The target is the phosphohydrolase from Weaselvirus.

Target sequence: MSYLWNYAGTDRHYHTFEHIGQMITDLHKYFPEYAEDQVLKDAIMYHDCIYKADSESGYNEEQSFLAAVEELGISEHSGKYSEIKGLILITHKHENPVTLKQKIMIDLDLAGLASDNYVKNSVAIRKEYHMFSDELWLLGRQAFLNKFINRKIYQTELGCELWETRAKLNLADELVHIERKLFKTKG

Starting nanobody, numbered sequentially along the chain: EVQLLESGGGLVQPGGSLRLSCAASGRISDLLAMAWFRQAPGKERELVSEIFRAGGTNYADSVKGRFTISRDNSKNTLYLQMNSLKPEDTAVYYCNAVLADDFSLSSYWGQGTLVTVSS

Predicted complex (target, then binder):
Amino acid sequence: MSYLWNYAGTDRHYHTFEHIGQMITDLHKYFPEYAEDQVLKDAIMYHDCIYKADSESGYNEEQSFLAAVEELGISEHSGKYSEIKGLILITHKHENPVTLKQKIMIDLDLAGLASDNYVKNSVAIRKEYHMFSDELWLLGRQAFLNKFINRKIYQTELGCELWETRAKLNLADELVHIERKLFKTKG
Amino acid sequence: EVQLLESGGGLVQPGGSLRLSCAASGRISDLLAMAWFRQAPGKERELVSEIFRAGGTNYADSVKGRFTISRDNSKNTLYLQMNSLKPEDTAVYYCNAVLADDFSLSSYWGQGTLVTVSS
């Protein structure tokens, strides 16, 4: 059974076919010169195909890369192997891209931070991480929000123009809510 | 990467005491909490106690007053002092560490240490 069927799993609320479809739609709309780049499309399709919320850092991206290699029959000696590895693994931390395609991959993966669906997406991610207590979730979410508010989020010139300002407003709004929840939960 | 190594399990009579240790190594700068979980045969893994980076602690009701969680930050070692042990405390005890990660949390587990409380 294809690893892509994992996107239909009952524990998937954010990391679903909808997430993948949105990335492909944005690729066509904003980076049309790459819309038919098969390596980039394969990276998008597979980058979250393995997703265990209670796993070690980087596990999901590494396993998703290995799943892509297996299913697509990618030779470990090919340029496609190293390229798709870089494209999938960059979605672990979303930092230090070395190619334009890696920058595009980051921006497509993070476009949702600027979305009107930001709050809906945050709730969906919380559901996937249901095994963690509210206290741990809020602390981890706070750490993530502080990191991204204080850095350049988008790596392409276009991504910055389209999304940077709105993403930072969304992150700041959520940070206020997270801090209020942490105060009330501990009170 | 974070590595967790538990020790201190063993066989003890009811009413006895044991001290579990968990040595943490690797990249722990984003550590949010450490915890002890346990799993008895045929049962689901359950939280026993946890300690947060800031020092706050929680205990399962079944162990309150008998178990004490503590952490030595200079050695990156988590402890569980278990007193007044009962047969129902028999389980494999697992060390857990939770770290902040992008969009998410990451979780690391030790291999476990067996505690048997039997007369």

All structures and effects described here are model-based predictions, untested by experiment.

Trial 1 mutates the binder's aspartate 101 to tyrosine. This CDR3 aspartate hydrogen-bonds to target Ser57 and forms a salt bridge with target Lys93. The change sharply decreases predicted affinity, and the starting design remains the parent. The variant has no reliable docking position, so its contacts cannot be read, but a bulky neutral ring is probably a poor substitute for a small carboxylate here.

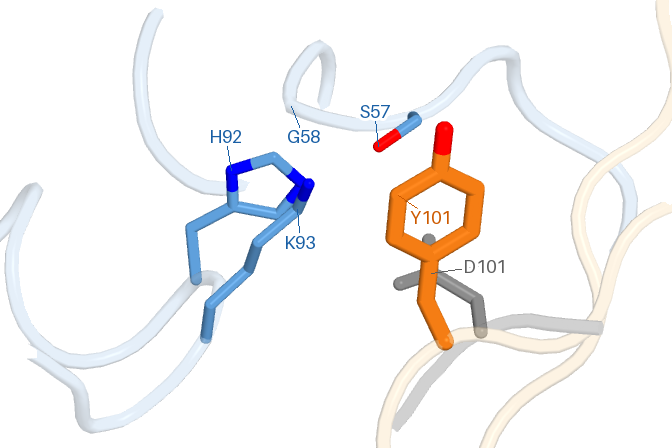
Aspartate 101 to tyrosine near target Ser57, His92 and Lys93, with the old side chain gray, the new one orange and target residues blue. Dashes in these pictures mark polar contacts in a single prediction; only those that persist from model to model count as bonds in the text.

Trial 2 changes alanine 54 to aspartate in CDR2 and serine 107 to threonine in CDR3. The alanine has no consistent contact. The serine touches target Asp54 and Phe132, hydrogen-bonds to the former, and pairs backbone to backbone with target Ser55. The variant is predicted to bind tighter and becomes the parent. The binder's new Asp54 forms a salt bridge with target Lys186, despite lying near target Glu135. Thr107 keeps the packing and pairing and hydrogen-bonds to the backbone of target Asp54. Either mutation could supply the gain.

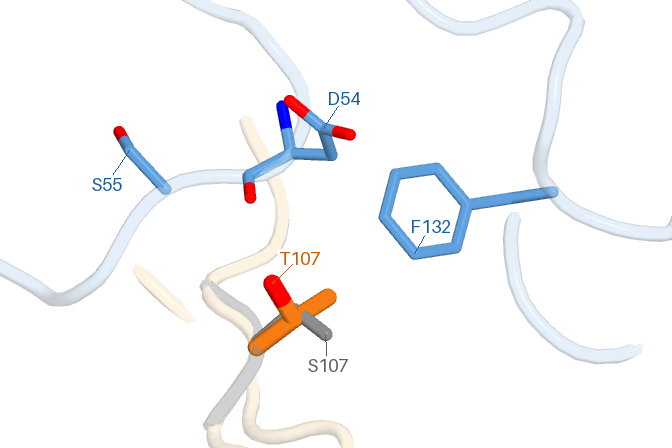
Serine 107 to threonine beside target Asp54, Ser55 and Phe132.

Trial 3 takes aspartate 102 to tyrosine and serine 106 to threonine, both in CDR3. The aspartate rests against target Lys93 and Phe148 and pairs with Lys147, close to the like charge of Glu95. The serine lies on target Glu56 and Ser57. Modelled recognition of the target is far poorer, and both mutations are dropped. No dependable complex emerges, so the lost salt bridge cannot be separated from possible crowding by the branched threonine.

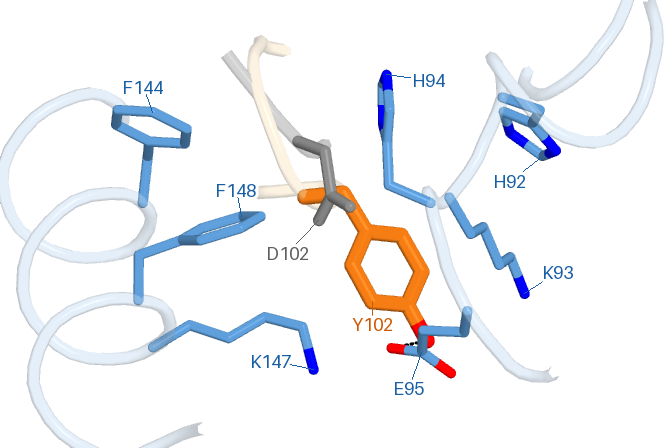
Aspartate 102 to tyrosine among target Lys93, Glu95, Lys147 and Phe148.

Trial 4 combines the binder's aspartate 54 to threonine, phenylalanine 103 to histidine and leucine 105 to tyrosine. The aspartate pairs with target Lys186. In CDR3, the phenylalanine nestles among target His94, Leu110, Leu113, Phe144 and Phe148, while the leucine meets Phe132, Leu136 and Trp137. With these mutations in place, predicted binding is much weaker, and the parent stands. The variant's placement is uncertain. Putting polar groups into two largely hydrophobic sites is a plausible cause, though no mutation is isolated.

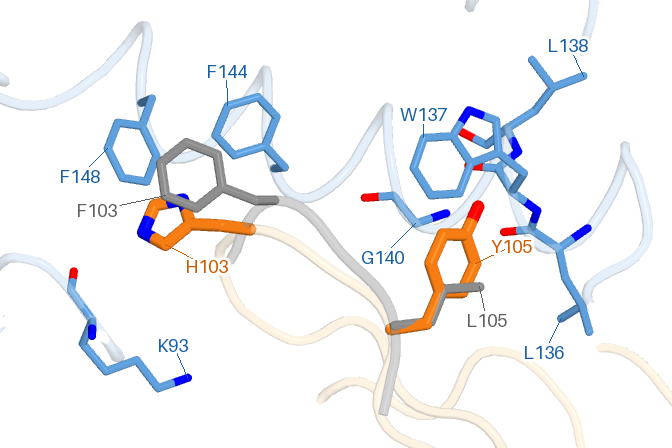
Phenylalanine 103 to histidine and leucine 105 to tyrosine, overlaid on the parent's pose near target Leu136, Trp137, Phe144 and Phe148.

Trial 5 pairs aspartate 102 to tyrosine with leucine 105 to methionine. The aspartate sits between target Lys147 and Glu95, and the leucine on target Phe132, Leu136 and Trp137. Together they increase predicted affinity, giving a new parent. Tyr102 packs along target Lys93, Glu95 and Lys147 and hydrogen-bonds to Glu95, replacing a likely repulsion. The flexible Met105 reaches target Tyr129, Phe132, Trp137 and Gly140. Either may help. Binder Asp101 gives up its Lys93 salt bridge and settles against target Ser57 and His92, while Thr107 loses some contacts. Since Tyr102 is acceptable here, suspicion for trial 3 shifts toward Thr106, unless the tyrosine needs Met105 alongside it.

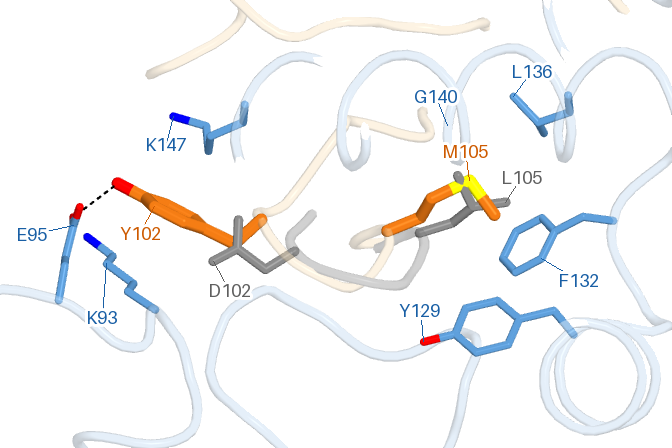
Leucine 105 to methionine and aspartate 102 to tyrosine, with target Lys93, Glu95, Tyr129, Phe132 and Lys147.

Trial 6 mutates arginine 53 to phenylalanine in CDR2 and tyrosine 108 to histidine in CDR3. The arginine only grazes target Leu139 and Gln142, whereas the tyrosine lies against target Glu56 and hydrogen-bonds to the Ser57 backbone. The variant is expected to bind far more weakly than the parent and is set aside. Phe53 gains packing on Leu139, and His108 still touches Glu56, but the backbone hydrogen bond is gone. The shorter histidine probably cannot reach, although Phe53 may also contribute to the loss.

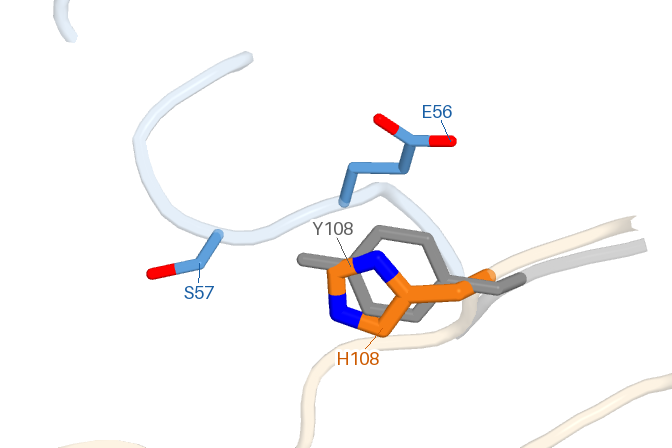
Tyrosine 108 to histidine beside target Glu56 and Ser57.

Trial 7 changes only serine 106 to alanine. The serine touches target Glu56 and Ser57 without hydrogen-bonding to either. Predicted recognition is better, and the alanine is carried forward. Ala106 retains just the Ser57 contact, so added contacts do not explain the gain. Removing a hydroxyl that sheds water without finding a target partner may help, and a preference for small size would also fit the result with threonine in trial 3.

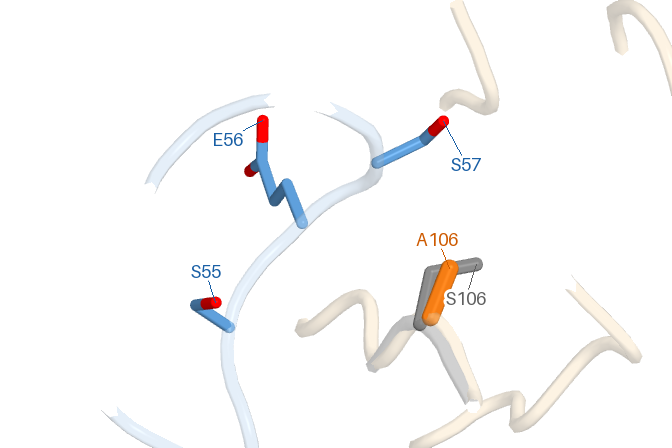
Serine 106 to alanine against target Ser55, Glu56 and Ser57.

Trial 8 takes tyrosine 102 to glycine and threonine 107 to glutamate. The tyrosine spans target Lys93, Glu95 and Lys147, and the threonine touches target Asp54 while pairing with the Ser55 backbone. Modelled binding is weaker than for the parent, which is retained. Gly102 merely brushes target His92 and Phe144. Glu107 preserves the backbone pairing but brings a negative charge next to target Asp54. Lost packing and repulsion are both reasonable explanations.

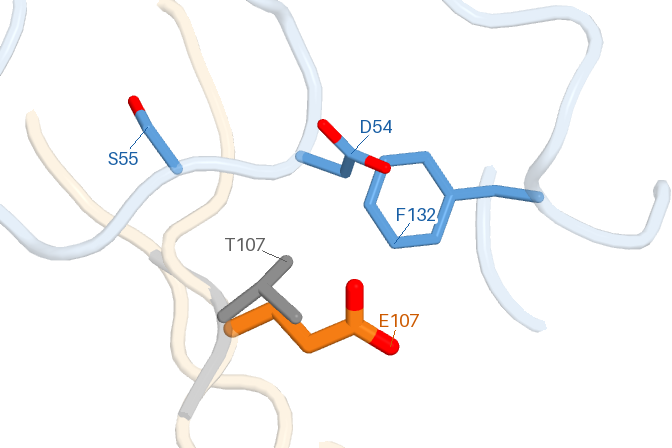
Threonine 107 to glutamate near target Asp54, Ser55 and Phe132.

Trial 9 introduces aspartate 101 to phenylalanine and tyrosine 108 to tryptophan. The aspartate now hydrogen-bonds to target Ser57 and His92, and the tyrosine to the Ser57 backbone. The pair greatly decreases predicted affinity and is discarded. The model cannot place this variant with any certainty. Phenylalanine cannot supply the aspartate's hydrogen bonds, which echoes trial 1, but tryptophan also removes the hydroxyl at 108 and may share responsibility.

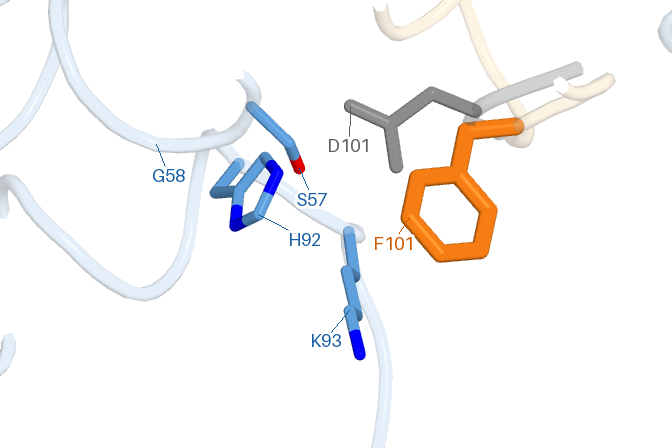
Aspartate 101 to phenylalanine near target Ser57, Gly58, His92 and Lys93.

Trial 10 mutates arginine 27 to tyrosine in CDR1, where the arginine makes only glancing contact with target Ser57. Variant and parent are predicted to bind about equally, so the arginine stays. Tyr27 finds no lasting partner, suggesting that this position is peripheral. Binder Ala33 loses a contact with target Leu136 at no evident cost.

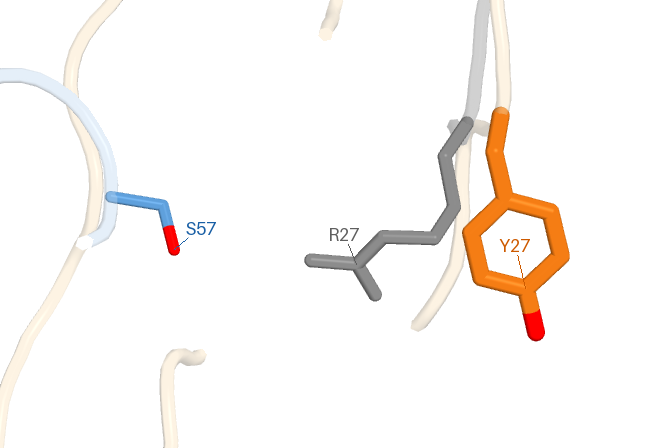
Arginine 27 to tyrosine, with target Ser57.

Trial 11 changes serine 104 to glycine and threonine 107 to serine. Ser104 rests on target Tyr129, and Thr107 lies along target Asp54 and Ser55. Computed recognition is poorer, and neither mutation is kept. Gly104 nearly loses touch with Tyr129, while Ser107 reproduces the threonine's contacts. That points tentatively to the glycine, which may also loosen CDR3, though threonine's branching could steady the loop in ways contacts do not show.

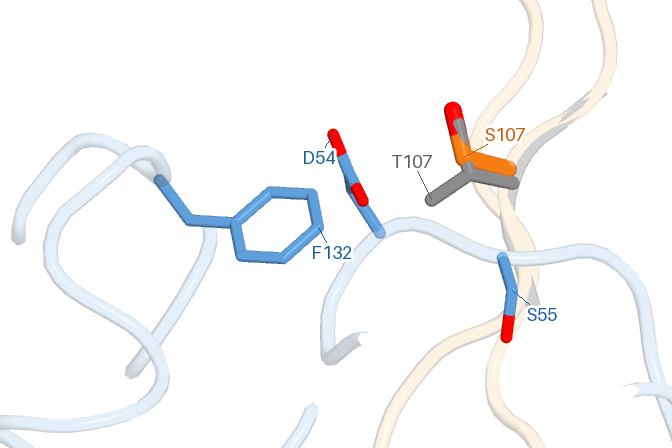
Threonine 107 to serine beside target Asp54, Ser55 and Phe132.

Trial 12 combines glutamate 50 to asparagine in CDR2 with tyrosine 102 to tryptophan. The glutamate hydrogen-bonds to target Ser133, and the tyrosine to target Glu95 while packing along Lys93 and Lys147. With both in place, predicted binding is much weaker, leaving the parent unchanged. Asn50 loses hold of the target. Trp102 keeps the packing and adds target Phe148, but makes no hydrogen bond to Glu95. Extra aromatic surface apparently does not compensate for the lost polar contacts, although the individual costs are unknown.

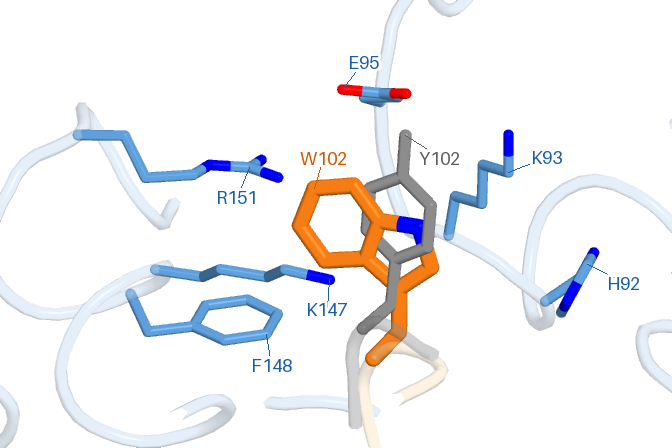
Tyrosine 102 to tryptophan among target Lys93, Glu95, Lys147 and Phe148.

Trial 13 takes phenylalanine 52 to leucine in CDR2 and alanine 100 to threonine in CDR3. The phenylalanine covers target Glu135, Leu136 and Leu139 on a helix, and the alanine skims target Ala143. The changes leave predicted affinity essentially unaltered and are not adopted. Leu52 covers the same residues and Thr100 remains marginal, so an aromatic ring at 52 seems dispensable. Binder Tyr102 loses its Glu95 hydrogen bond while Ser104 gains one to target Tyr129, cautioning against blaming trial 12 on the Glu95 bond alone.

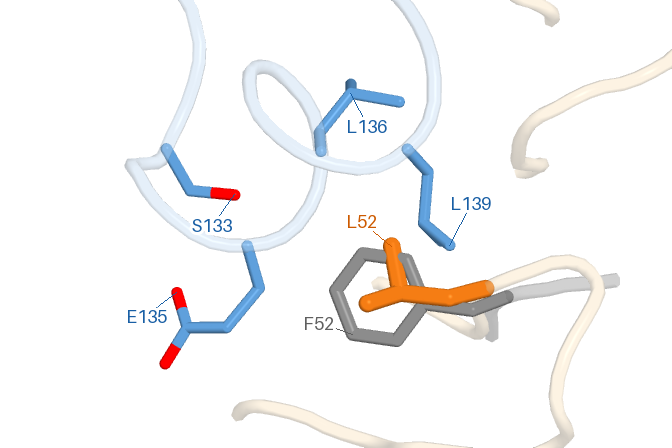
Phenylalanine 52 to leucine over target Glu135, Leu136 and Leu139.

Trial 14 mutates leucine 32 to tyrosine and aspartate 101 to phenylalanine. The CDR1 leucine fits against target Leu136, Leu139 and Gly140, and the aspartate bonds to target Ser57 and His92. The variant is expected to bind far more weakly, and the parent is kept. Again no credible binding geometry appears. Tyr32 might crowd the helix, but every aromatic substitution at 101 has given this result, so the phenylalanine could be sufficient.

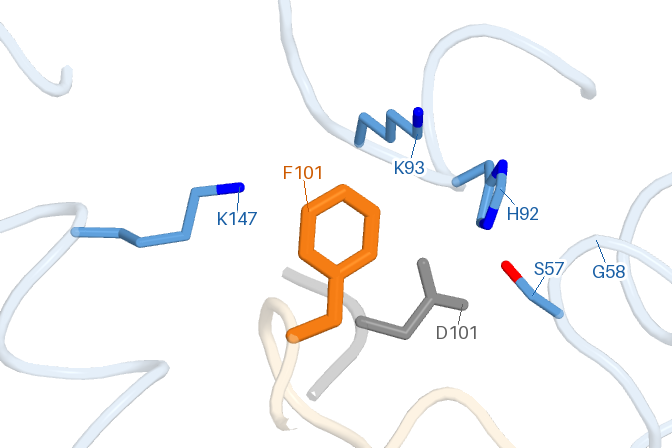
Aspartate 101 to phenylalanine with target Ser57, His92, Lys93 and Lys147.

Trial 15 makes three mutations in the binder's CDR2: phenylalanine 52 to tyrosine, aspartate 54 to serine and threonine 57 to alanine. The phenylalanine lies on target Glu135, Leu136 and Leu139, the aspartate sits between target Lys186 and Glu135, and the threonine has no regular partner. Predicted recognition is better, and all three pass into the new parent. Tyr52 keeps the packing and adds a hydrogen bond to target Ser133. Ser54 gives up both the salt bridge and the nearby like charge, Ala57 stays clear, and binder Met105 picks up target Leu136. The new hydrogen bond is an appealing explanation, but it is not isolated.

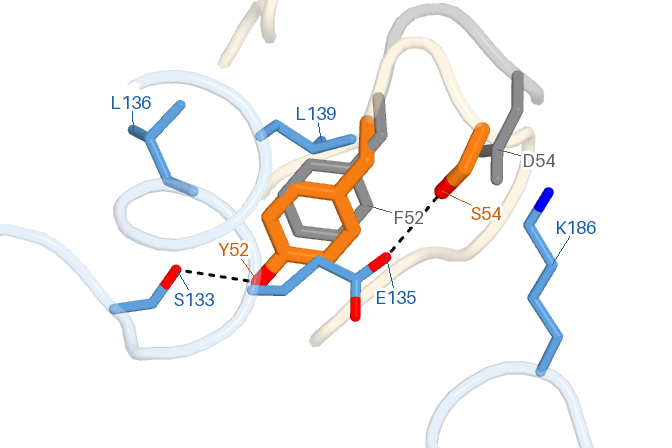
Phenylalanine 52 to tyrosine and aspartate 54 to serine near target Ser133, Glu135, Leu136, Leu139 and Lys186.

Trial 16 changes tyrosine 52 to histidine and tyrosine 102 to glycine. The first tyrosine bonds to target Ser133 and covers the adjoining helix. The second bonds to target Glu95 and touches Lys93, Lys147 and Phe148. Modelled binding is weaker than for the parent, so both tyrosines stay. His52 hydrogen-bonds to target Glu135 instead and loses Leu136, while Gly102 makes only faint contacts. Reduced packing at both sites probably outweighs the return of the salt bridge between binder Asp101 and target Lys93.

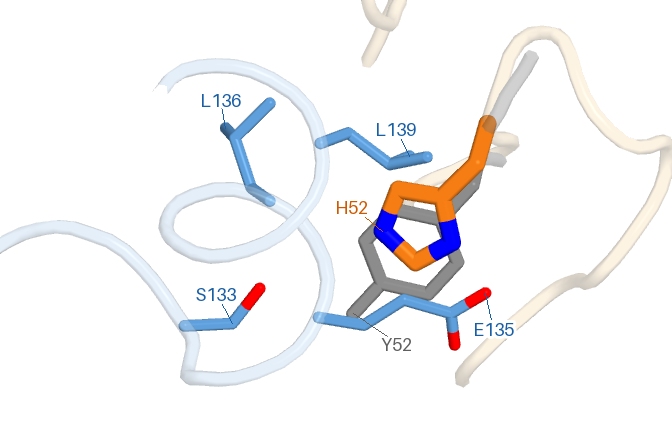
Tyrosine 52 to histidine beside target Ser133, Glu135, Leu136 and Leu139.

Trial 17 mutates tyrosine 108 to aspartate, replacing the residue that lies on target Glu56 and bonds to the Ser57 backbone. This single change strongly decreases predicted affinity and is rejected. Asp108 makes neither interaction and puts its charge near Glu56. Repulsion probably adds to the damage, but the histidine variant in trial 6 also loses the hydrogen bond, suggesting that tyrosine's reach and hydroxyl matter.

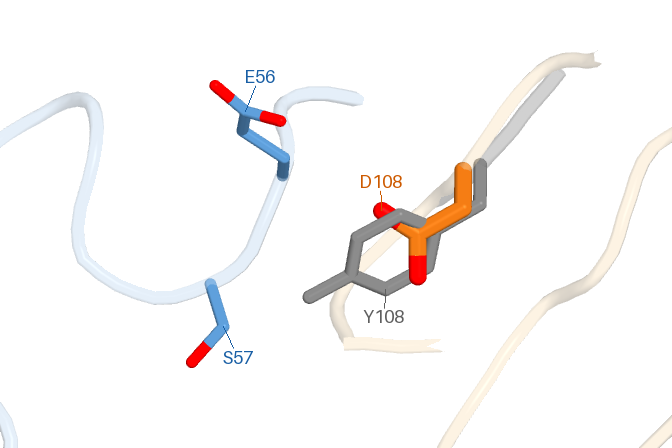
Tyrosine 108 to aspartate near target Glu56 and Ser57.

Trial 18 combines aspartate 101 to glutamine, tyrosine 102 to lysine and alanine 106 to proline. The aspartate bonds to target Ser57 and His92, the tyrosine spans target Lys93, Glu95, Lys147 and Phe148, and the alanine touches Ser57. The variant is predicted to bind far more weakly, and the parent holds. Without a trustworthy complex, the causes are conjectural: glutamine alters length and charge, lysine would face two target lysines, and proline may distort CDR3.

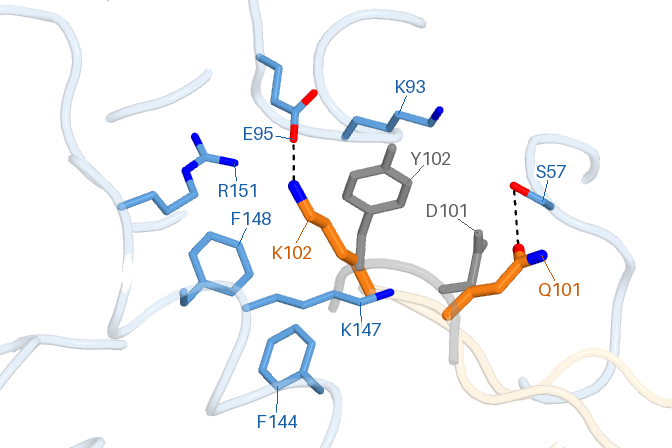
Tyrosine 102 to lysine and aspartate 101 to glutamine among target Ser57, Lys93, Glu95, Lys147 and Phe148.

The best design overall comes from trial 15, with a confidently modelled interface and much stronger predicted binding than the starting nanobody. It differs from the start at Tyr52, Ser54, Ala57, Tyr102, Met105, Ala106 and Thr107.

Its sequence is: EVQLLESGGGLVQPGGSLRLSCAASGRISDLLAMAWFRQAPGKERELVSEIYRSGGANYADSVKGRFTISRDNSKNTLYLQMNSLKPEDTAVYYCNAVLADYFSMATYWGQGTLVTVSS

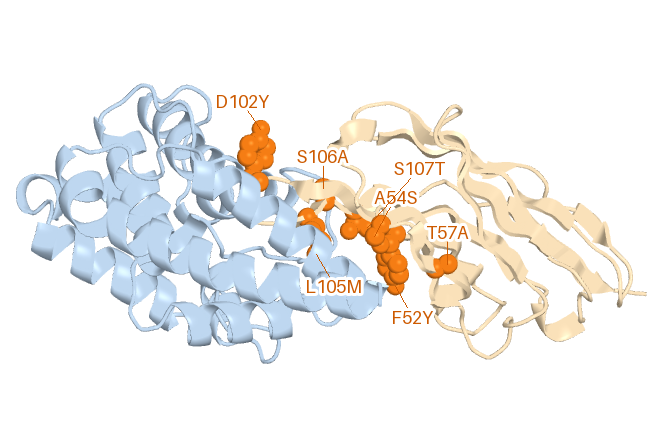
The whole final complex, with the target pale blue, the binder pale orange and side chains that differ from the start as orange spheres.

Against this target, the predictions favor an interface led by CDR3, with hydrophobic anchors flanked by well-placed polar groups. Binder Phe103 fills the site around target Leu110, Leu113, Phe144 and Phe148. Binder Met105, Val98 and Leu32 cover the patch around target Phe132, Leu136 and Leu139. CDR2 adds a hydrophobic side chain at 52, with tyrosine there joining Glu50 in bonding to target Ser133.

Around that core, the favored binder residues are a small carboxylate at 101 for target Ser57 and His92, tyrosine at 102 between target Lys93, Glu95 and Lys147, and serine at 104 against target Tyr129. The target's acidic loop from Asp54 to Ser57 is best met by alanine at 106, a neutral threonine at 107 that pairs through its backbone, and tyrosine at 108. Binder positions 27 and 100 appear to matter little.

The clearest things to avoid are an aromatic ring at 101 and a negative charge at 108. Judging from combined mutations only, the predictions also disfavor polar rings at 103 and 105, glycine at 102 or 104, threonine or proline at 106, glutamate at 107, and giving up Glu50.